# Tuning a minibinder against lipoprotein LpqH

A loop phenylalanine is the landmark of this site on lipoprotein LpqH from Mycobacterium colombiense: the starting minibinder gathered a proline and two aromatic side chains around it. Every structure here, and every gain, loss or tie in binding, is a computational estimate rather than a measurement.

Target: MKVYCTTMPATNGFGGVGLLDNISIGNTGGIQLTQDNPPQVQQFSFAKQPYSLQYKRGTRSDTNAVATKSGNSYKVTGTAAGFNRQTEVIKPFEVDVTCP

Starting binder: EVYEFEYPLDPSKTDPSDYEDIELDGIIYRIIIYLSEFTGERAVVVRVFDEDGDEILFSDLVDDDDTQVVVNGYLYQFKIKDGKLLGRRERLN

Computed backbone of the complex, before any changes:
Amino acid sequence: MKVYCTTMPATNGFGGVGLLDNISIGNTGGIQLTQDNPPQVQQFSFAKQPYSLQYKRGTRSDTNAVATKSGNSYKVTGTAAGFNRQTEVIKPFEVDVTCP
Amino acid sequence: EVYEFEYPLDPSKTDPSDYEDIELDGIIYRIIIYLSEFTGERAVVVRVFDEDGDEILFSDLVDDDDTQVVVNGYLYQFKIKDGKLLGRRERLN
Repeated sequence: MKVYCTTMPATNGFGGVGLLDNISIGNTGGIQLTQDNPPQVQQFSFAKQPYSLQYKRGTRSDTNAVATKSGNSYKVTGTAAGFNRQTEVIKPFEVDVTCP
Repeated sequence: EVYEFEYPLDPSKTDPSDYEDIELDGIIYRIIIYLSEFTGERAVVVRVFDEDGDEILFSDLVDDDDTQVVVNGYLYQFKIKDGKLLGRRERLN
């Protein structure tokens, strides 16, 4: 599974909140992190049948995410919300990834 | 190349199985407007499928907020403005 890491400004149209680190994990997931120490998780997205899950900072009280970074390696853990096929679910998640 | 769309949101929808699909440049954007059983509030979700029918992105949206996700060298951006879902897909260099 190919990992692609890039830094870019926050979304257009609203004025940026600064630079965000993006981690793309093949076709199945993406993580967006602030450049703080430790990094804060701005967003986590995961899509692999049958699950579609997301965490987004500040949007839901029943989701959370925490990141740690060591060198180019990240561990992100938390609870995300989404769907198992068409049924709404809330699921714990853990991602361990190293940027090239 | 940049591909963009707008989709008017139907405020009467409550069931996640009552979704609508937009196909643009071989990518399917599945738009789900539903009443969340966990929060009790209406939510808008975009599920994105590639040319092979594999889901590659899931995005949950709130007003006046942006979603930005990089997947396999593409930037996906979604937001809700003026009762419409705005979507954008852009290849990174």

Binder P16, Y34 and F58 surrounded that residue, target F83, while binder strands 5 and 6 made backbone hydrogen bonds to the target. Each round mutated the parent, the best binder up to that point.

## Round 1: E37D/I56L

Binder loop residue E37 made a backbone hydrogen bond to target E88, bringing two negative charges close, and I56 on strand 5 rested on target N27. Predicted affinity stayed about level, so the parent was kept. Both contacts survived, and easing the apparent repulsion brought no evident benefit.

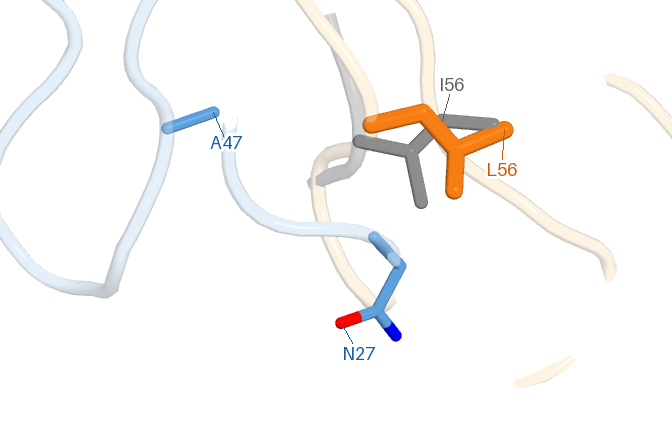
I56L near target N27 and A47, with the old side chain gray, the new one orange and target residues blue. Throughout, dashed lines are the polar contacts of just the one model drawn; the text follows the consensus of the predictions, so the two can differ.

## Round 2: D60Y/N93V

D60 on strand 5 made a backbone hydrogen bond to target Q54, and terminal N93 grazed target Y4. Binding was predicted to be better, and this became the parent. Y60 kept the backbone bond, hydrogen-bonded to target R60 and lay against both R60 and A81, while V93 settled on target Y4. Either added contact could explain the gain.

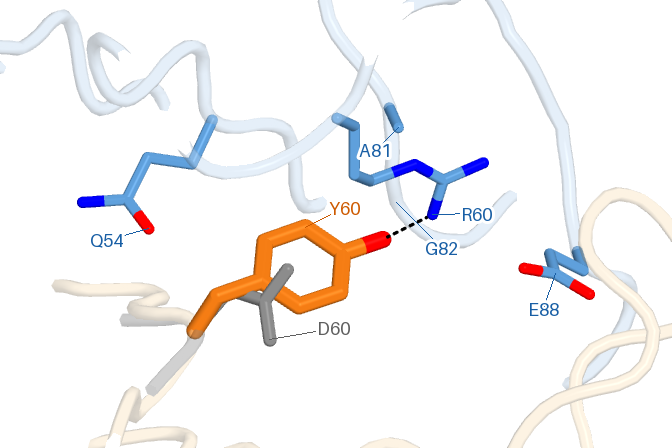
D60Y with target Q54, R60, A81, G82 and E88.

## Round 3: E55M/V69L

Loop residue E55 touched target A47 and hydrogen-bonded to S52; V69 on strand 6 touched target Q43. The pair was computed to be roughly equivalent to the parent and was not kept. M55 traded the hydrogen bond for packing, while L69 spread over target G30, Q43 and S45, so a loss and a gain may have cancelled.

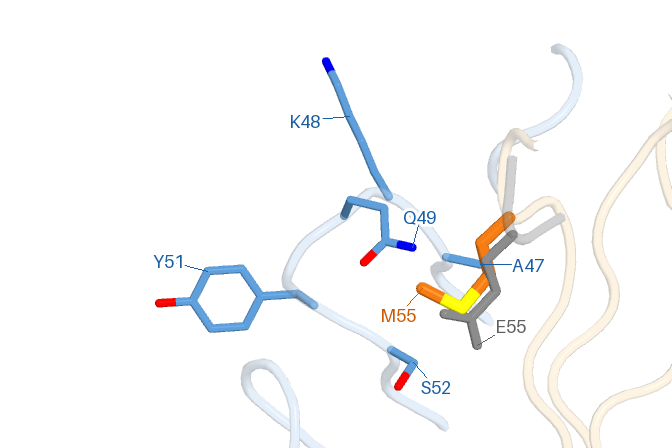
E55M with target A47, K48, Q49, Y51 and S52.

## Round 4: E55M

Methionine alone now replaced the glutamate contacting target A47 and S52. Modelled binding deteriorated, and the parent stood. M55 lay against target A47, Q49 and S52, apparently without repaying the lost hydrogen bond. This suggested that V69L had compensated in round 3.

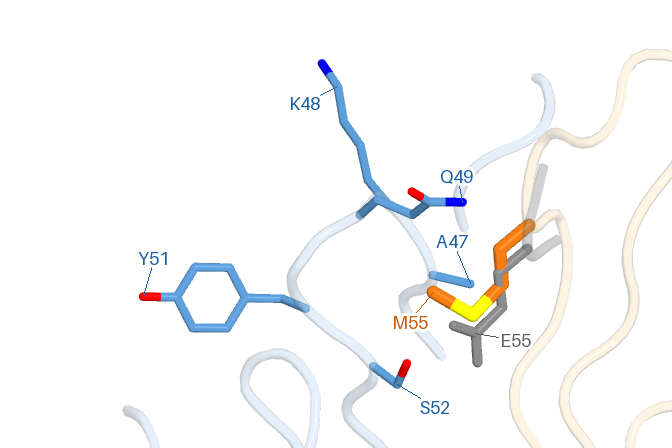
E55M beside target A47, Q49 and S52.

## Round 5: L57M

L57 on strand 5 only brushed target S45 and A47. Predicted affinity fell, so leucine stayed. Methionine made the same marginal contacts, which left the decline unexplained.

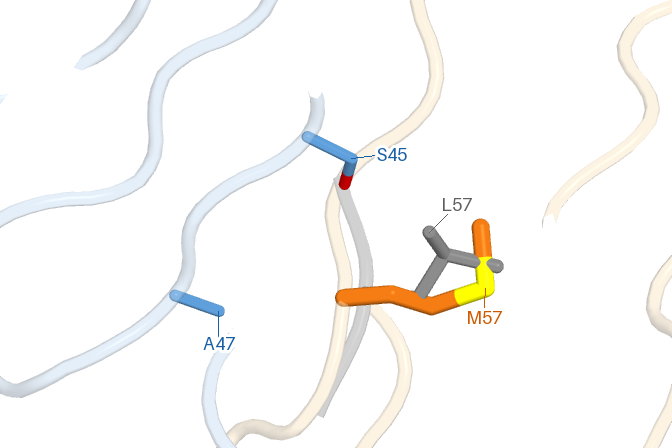
L57M with target S45 and A47.

## Round 6: E55D/L92K

E55 hydrogen-bonded to target S52, and L92 in the terminal loop leaned on target M8. Binding was expected to be poorer, and both were dropped. The shorter D55 bonded to the target Q49 backbone instead, while K92 still met target M8. Losing the serine bond or placing a charge beside methionine could each have cost something.

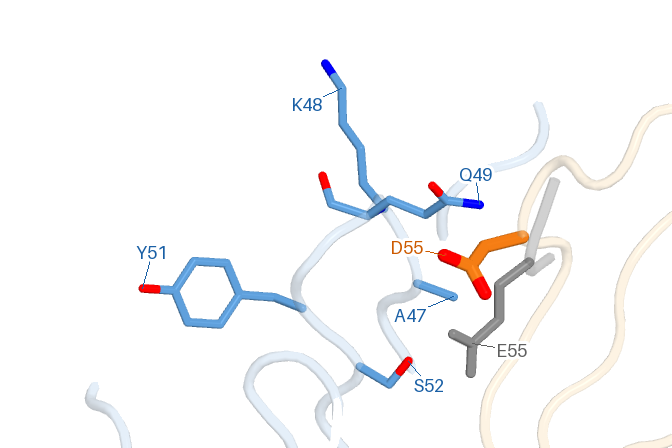
E55D near target A47, Q49 and S52.

## Round 7: R47L/E55L

R47 on strand 4 and E55 both hydrogen-bonded to target S52, and the arginine also reached the target R85 backbone. The variant was computed to be far worse and was discarded. It could not be placed reliably on the target, perhaps because leucines can make none of those side-chain bonds.

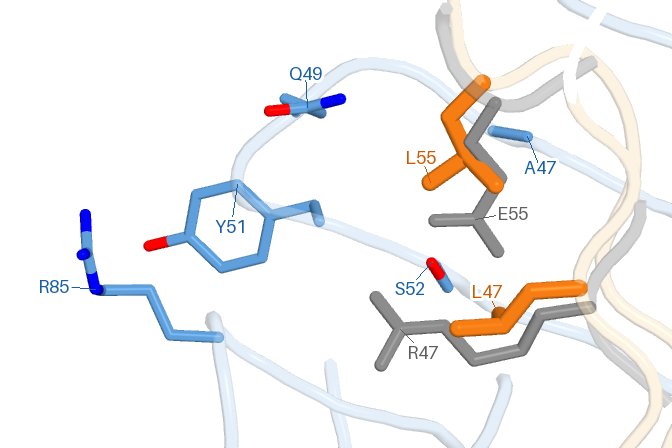
R47L/E55L with target A47, Q49, Y51, S52 and R85.

## Round 8: P8E/E55M

P8 on strand 1 had no lasting target contact, while E55 still met target A47 and S52. Modelled binding improved, and both mutations were carried forward. M55 packed against those two residues, and E8 found no stable partner. Since E55M alone had hurt, P8E apparently made the difference, though the contacts did not show how.

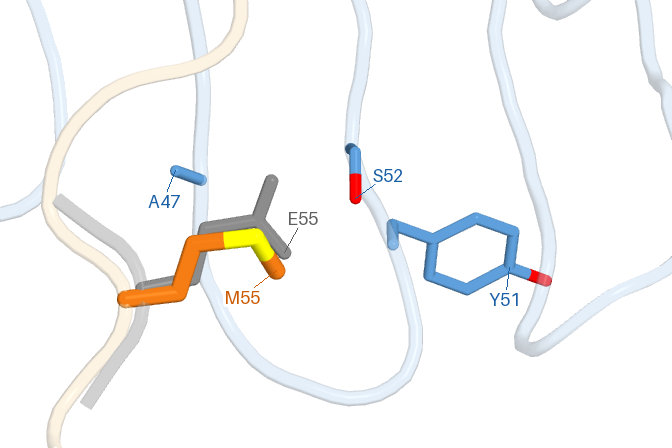
E55M with target A47, Y51 and S52.

## Round 9: L61E/L92R

L61 on strand 5 skimmed target K56, and L92 covered target Y4 and M8. Predicted affinity fell steeply, leaving the parent in place. No dependable binding geometry emerged. Charging these leucines may have spoiled a hydrophobic contact, the binder's own packing, or both.

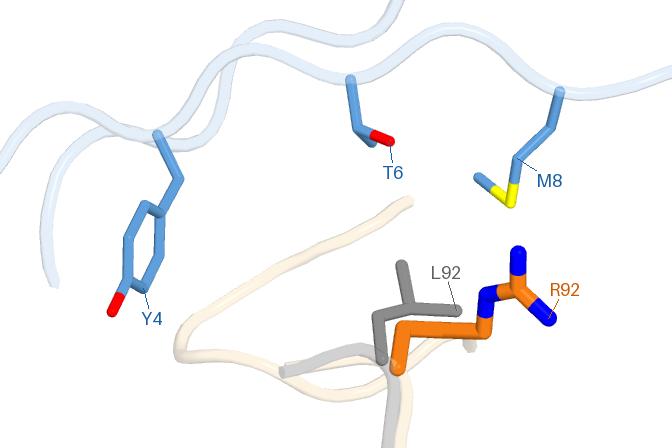
L92R with target Y4, T6 and M8.

## Round 10: D65E/Y76F

In this parent, loop residue D65 only grazed target G13, and Y76 on strand 7 had no consistent target contact. Binding was predicted to be better, giving a new parent. E65 formed a salt bridge with target K56 and touched T59, while F76 stayed out of steady contact. Glutamate's extra reach was the plausible cause, although it was not tested alone.

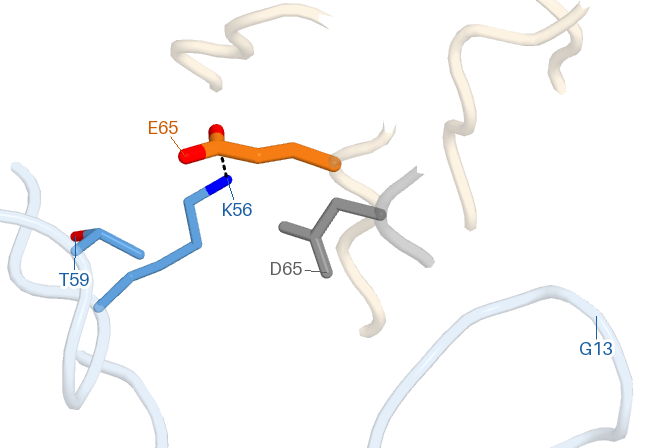
D65E with target G13, K56 and T59.

## Round 11: R47N/I56F

R47 hydrogen-bonded to target S52, and I56 sat on target N27. Against the parent, the computed result was worse, and neither was kept. F56 preserved its contact, but N47 seemed too short to reach the target. Binder Y34 also lost its hold on target E88.

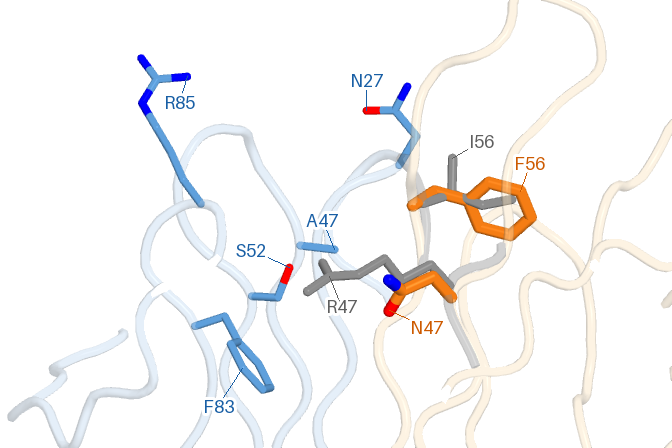
R47N/I56F with target N27, A47, S52, F83 and R85.

## Round 12: M55F/V69S

M55 rested on target A47, and V69 on target G30. Modelled binding deteriorated sharply, so the parent remained. F55 touched target A47 and S52, S69 hydrogen-bonded to target Q43, and binder F58 lost its backbone bond to target S45. The bulkier ring or the loss of nonpolar packing at binder position 69 may have disturbed the strand pairing.

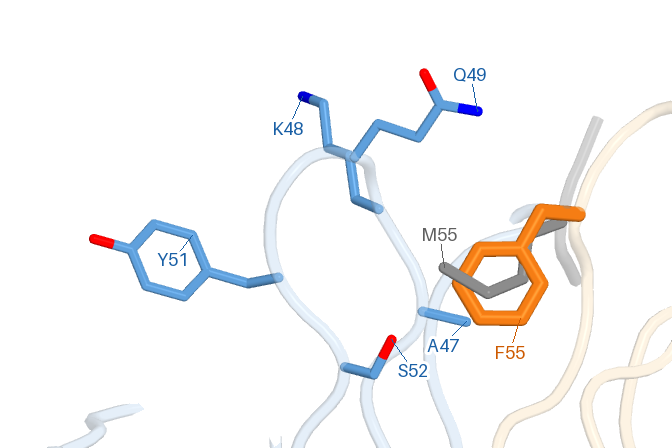
M55F beside target A47, Y51 and S52.

## Round 13: R47F/D66G

R47 bonded to target S52, while loop residue D66 lightly touched target G13, F14 and K56. Predicted affinity fell, and the variant was set aside. F47 packed against target F83 instead, and G66 made a backbone bond to target K56, but binder Y60 and Q68 each lost a backbone bond. The missing arginine or a more flexible loop could have been responsible.

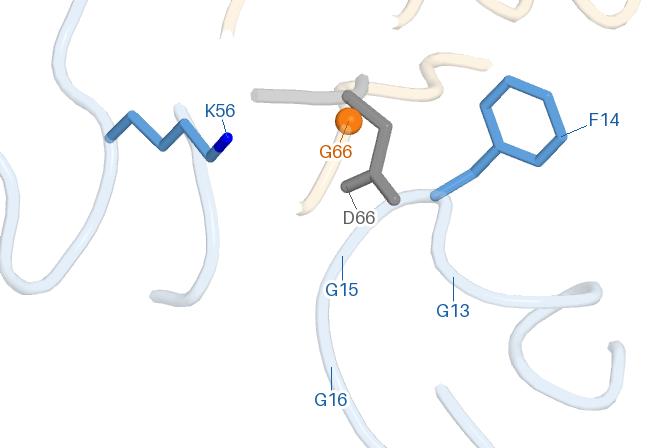
D66G with target G13, F14, G15, G16 and K56.

## Round 14: V69L

V69 on strand 6 lay against target G30. With leucine there, binding was expected to be better, and the mutation was adopted. L69 kept that contact and added target I31, Q43 and S45. The longer side chain probably filled space beside the glycine, consistent with the hint from rounds 3 and 4.

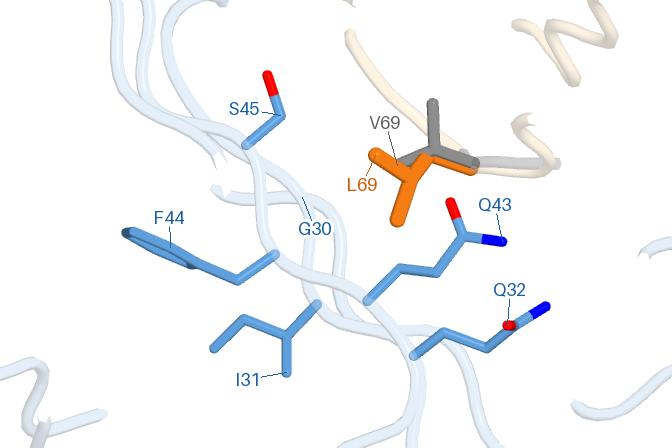
V69L with target G30, I31, Q43 and S45.

## Round 15: D54Y

Loop residue D54 made only glancing contact with target N27. The variant was computed to be far worse than the parent and was dropped. Y54 found no steady partner, and elsewhere binder E65 and D66 lost their bonds to target K56. The damage looked indirect, and the local contacts did not explain it.

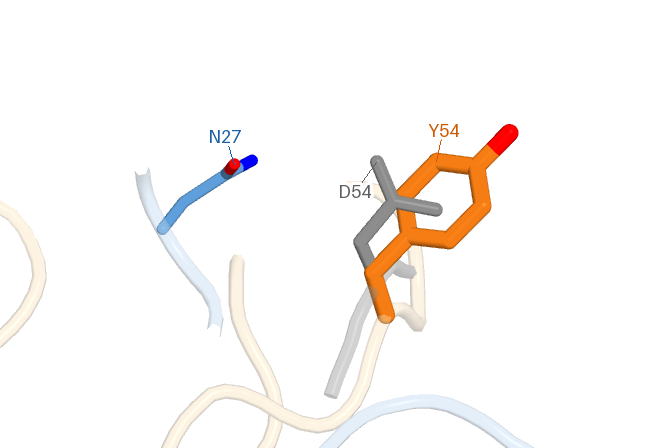
D54Y near target N27.

## Round 16: F38Y/E65A

Loop residue F38 lay across target E88, V89 and I90, while E65 engaged target K56 and T59. Modelled binding deteriorated greatly, and the parent was retained. Y38 kept the same partners, but A65 lost both the salt bridge and the threonine contact, making it the likelier culprit.

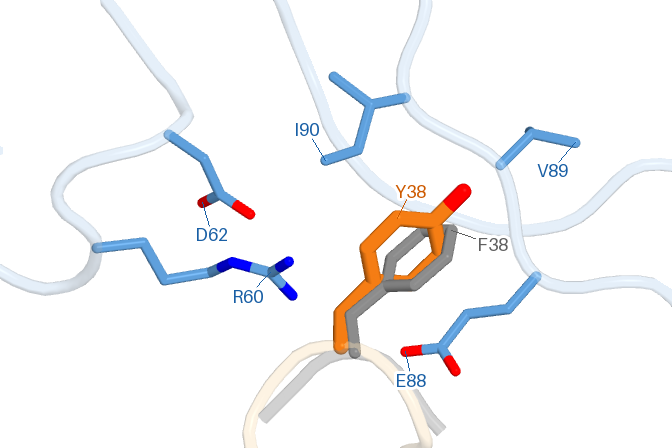
F38Y with target E88, V89 and I90.

## Round 17: E65D/V71S

E65 contacted target K56 and T59, and V71 on strand 6 covered target G29. Predicted affinity fell far below that of the parent, which stayed. D65 kept the salt bridge but lost target T59, S71 left target G29, and binder L69 lost part of its packing. A salt bridge alone was apparently not enough.

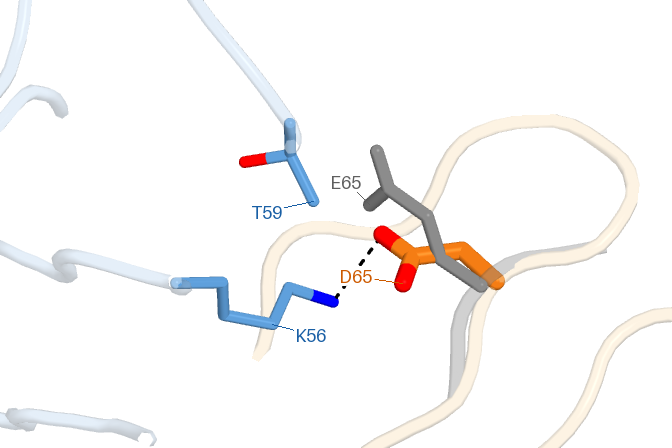
E65D with target K56 and T59.

## The resulting design

The best design came from round 14 and carried P8E/E55M/D60Y/D65E/V69L/Y76F/N93V. It was predicted to bind far better than the start, with a confidently modelled interface.

Final binder: EVYEFEYELDPSKTDPSDYEDIELDGIIYRIIIYLSEFTGERAVVVRVFDEDGDMILFSYLVDDEDTQLVVNGYLFQFKIKDGKLLGRRERLV

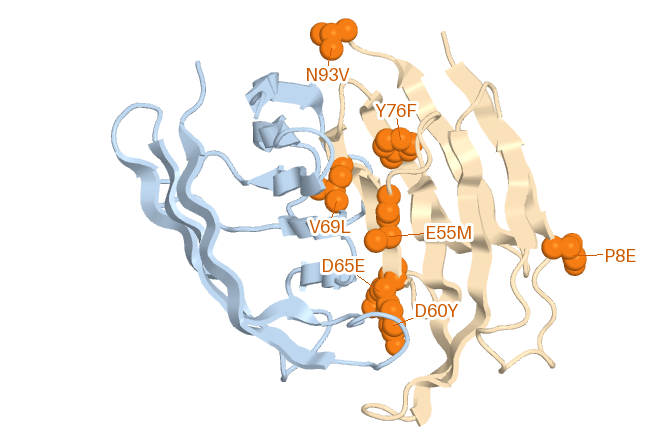
The final complex, with the target pale blue, the binder pale orange and side chains changed from the start as orange spheres.

## What this target wants

The predictions favored a binder whose strands 5 and 6 make backbone hydrogen bonds to the target, with nonpolar side chains filling in around them. Binder Y34, F58 and Y60 supplied aromatic rings around target F83, and F38 covered target E88 to I90. Leucine at binder position 69, over target G30, was the only gain from a lone mutation. Paired mutations also supported valine at 71, over target G29, and hydrophobic residues at 92 and 93, near target Y4 and M8.

Among polar contacts, the models preferred long side chains: binder R47 reaching target S52, and binder E65 reaching target K56 and T59. Methionine at binder position 55 was acceptable only alongside certain other mutations.

The predictions argued against replacing binder R47, shortening E65, putting serine at 69 or 71, or charging 61 or 92, though all that evidence came from paired mutations. They also favored keeping binder D54 and L57, where even slight contact did not mean freedom to mutate.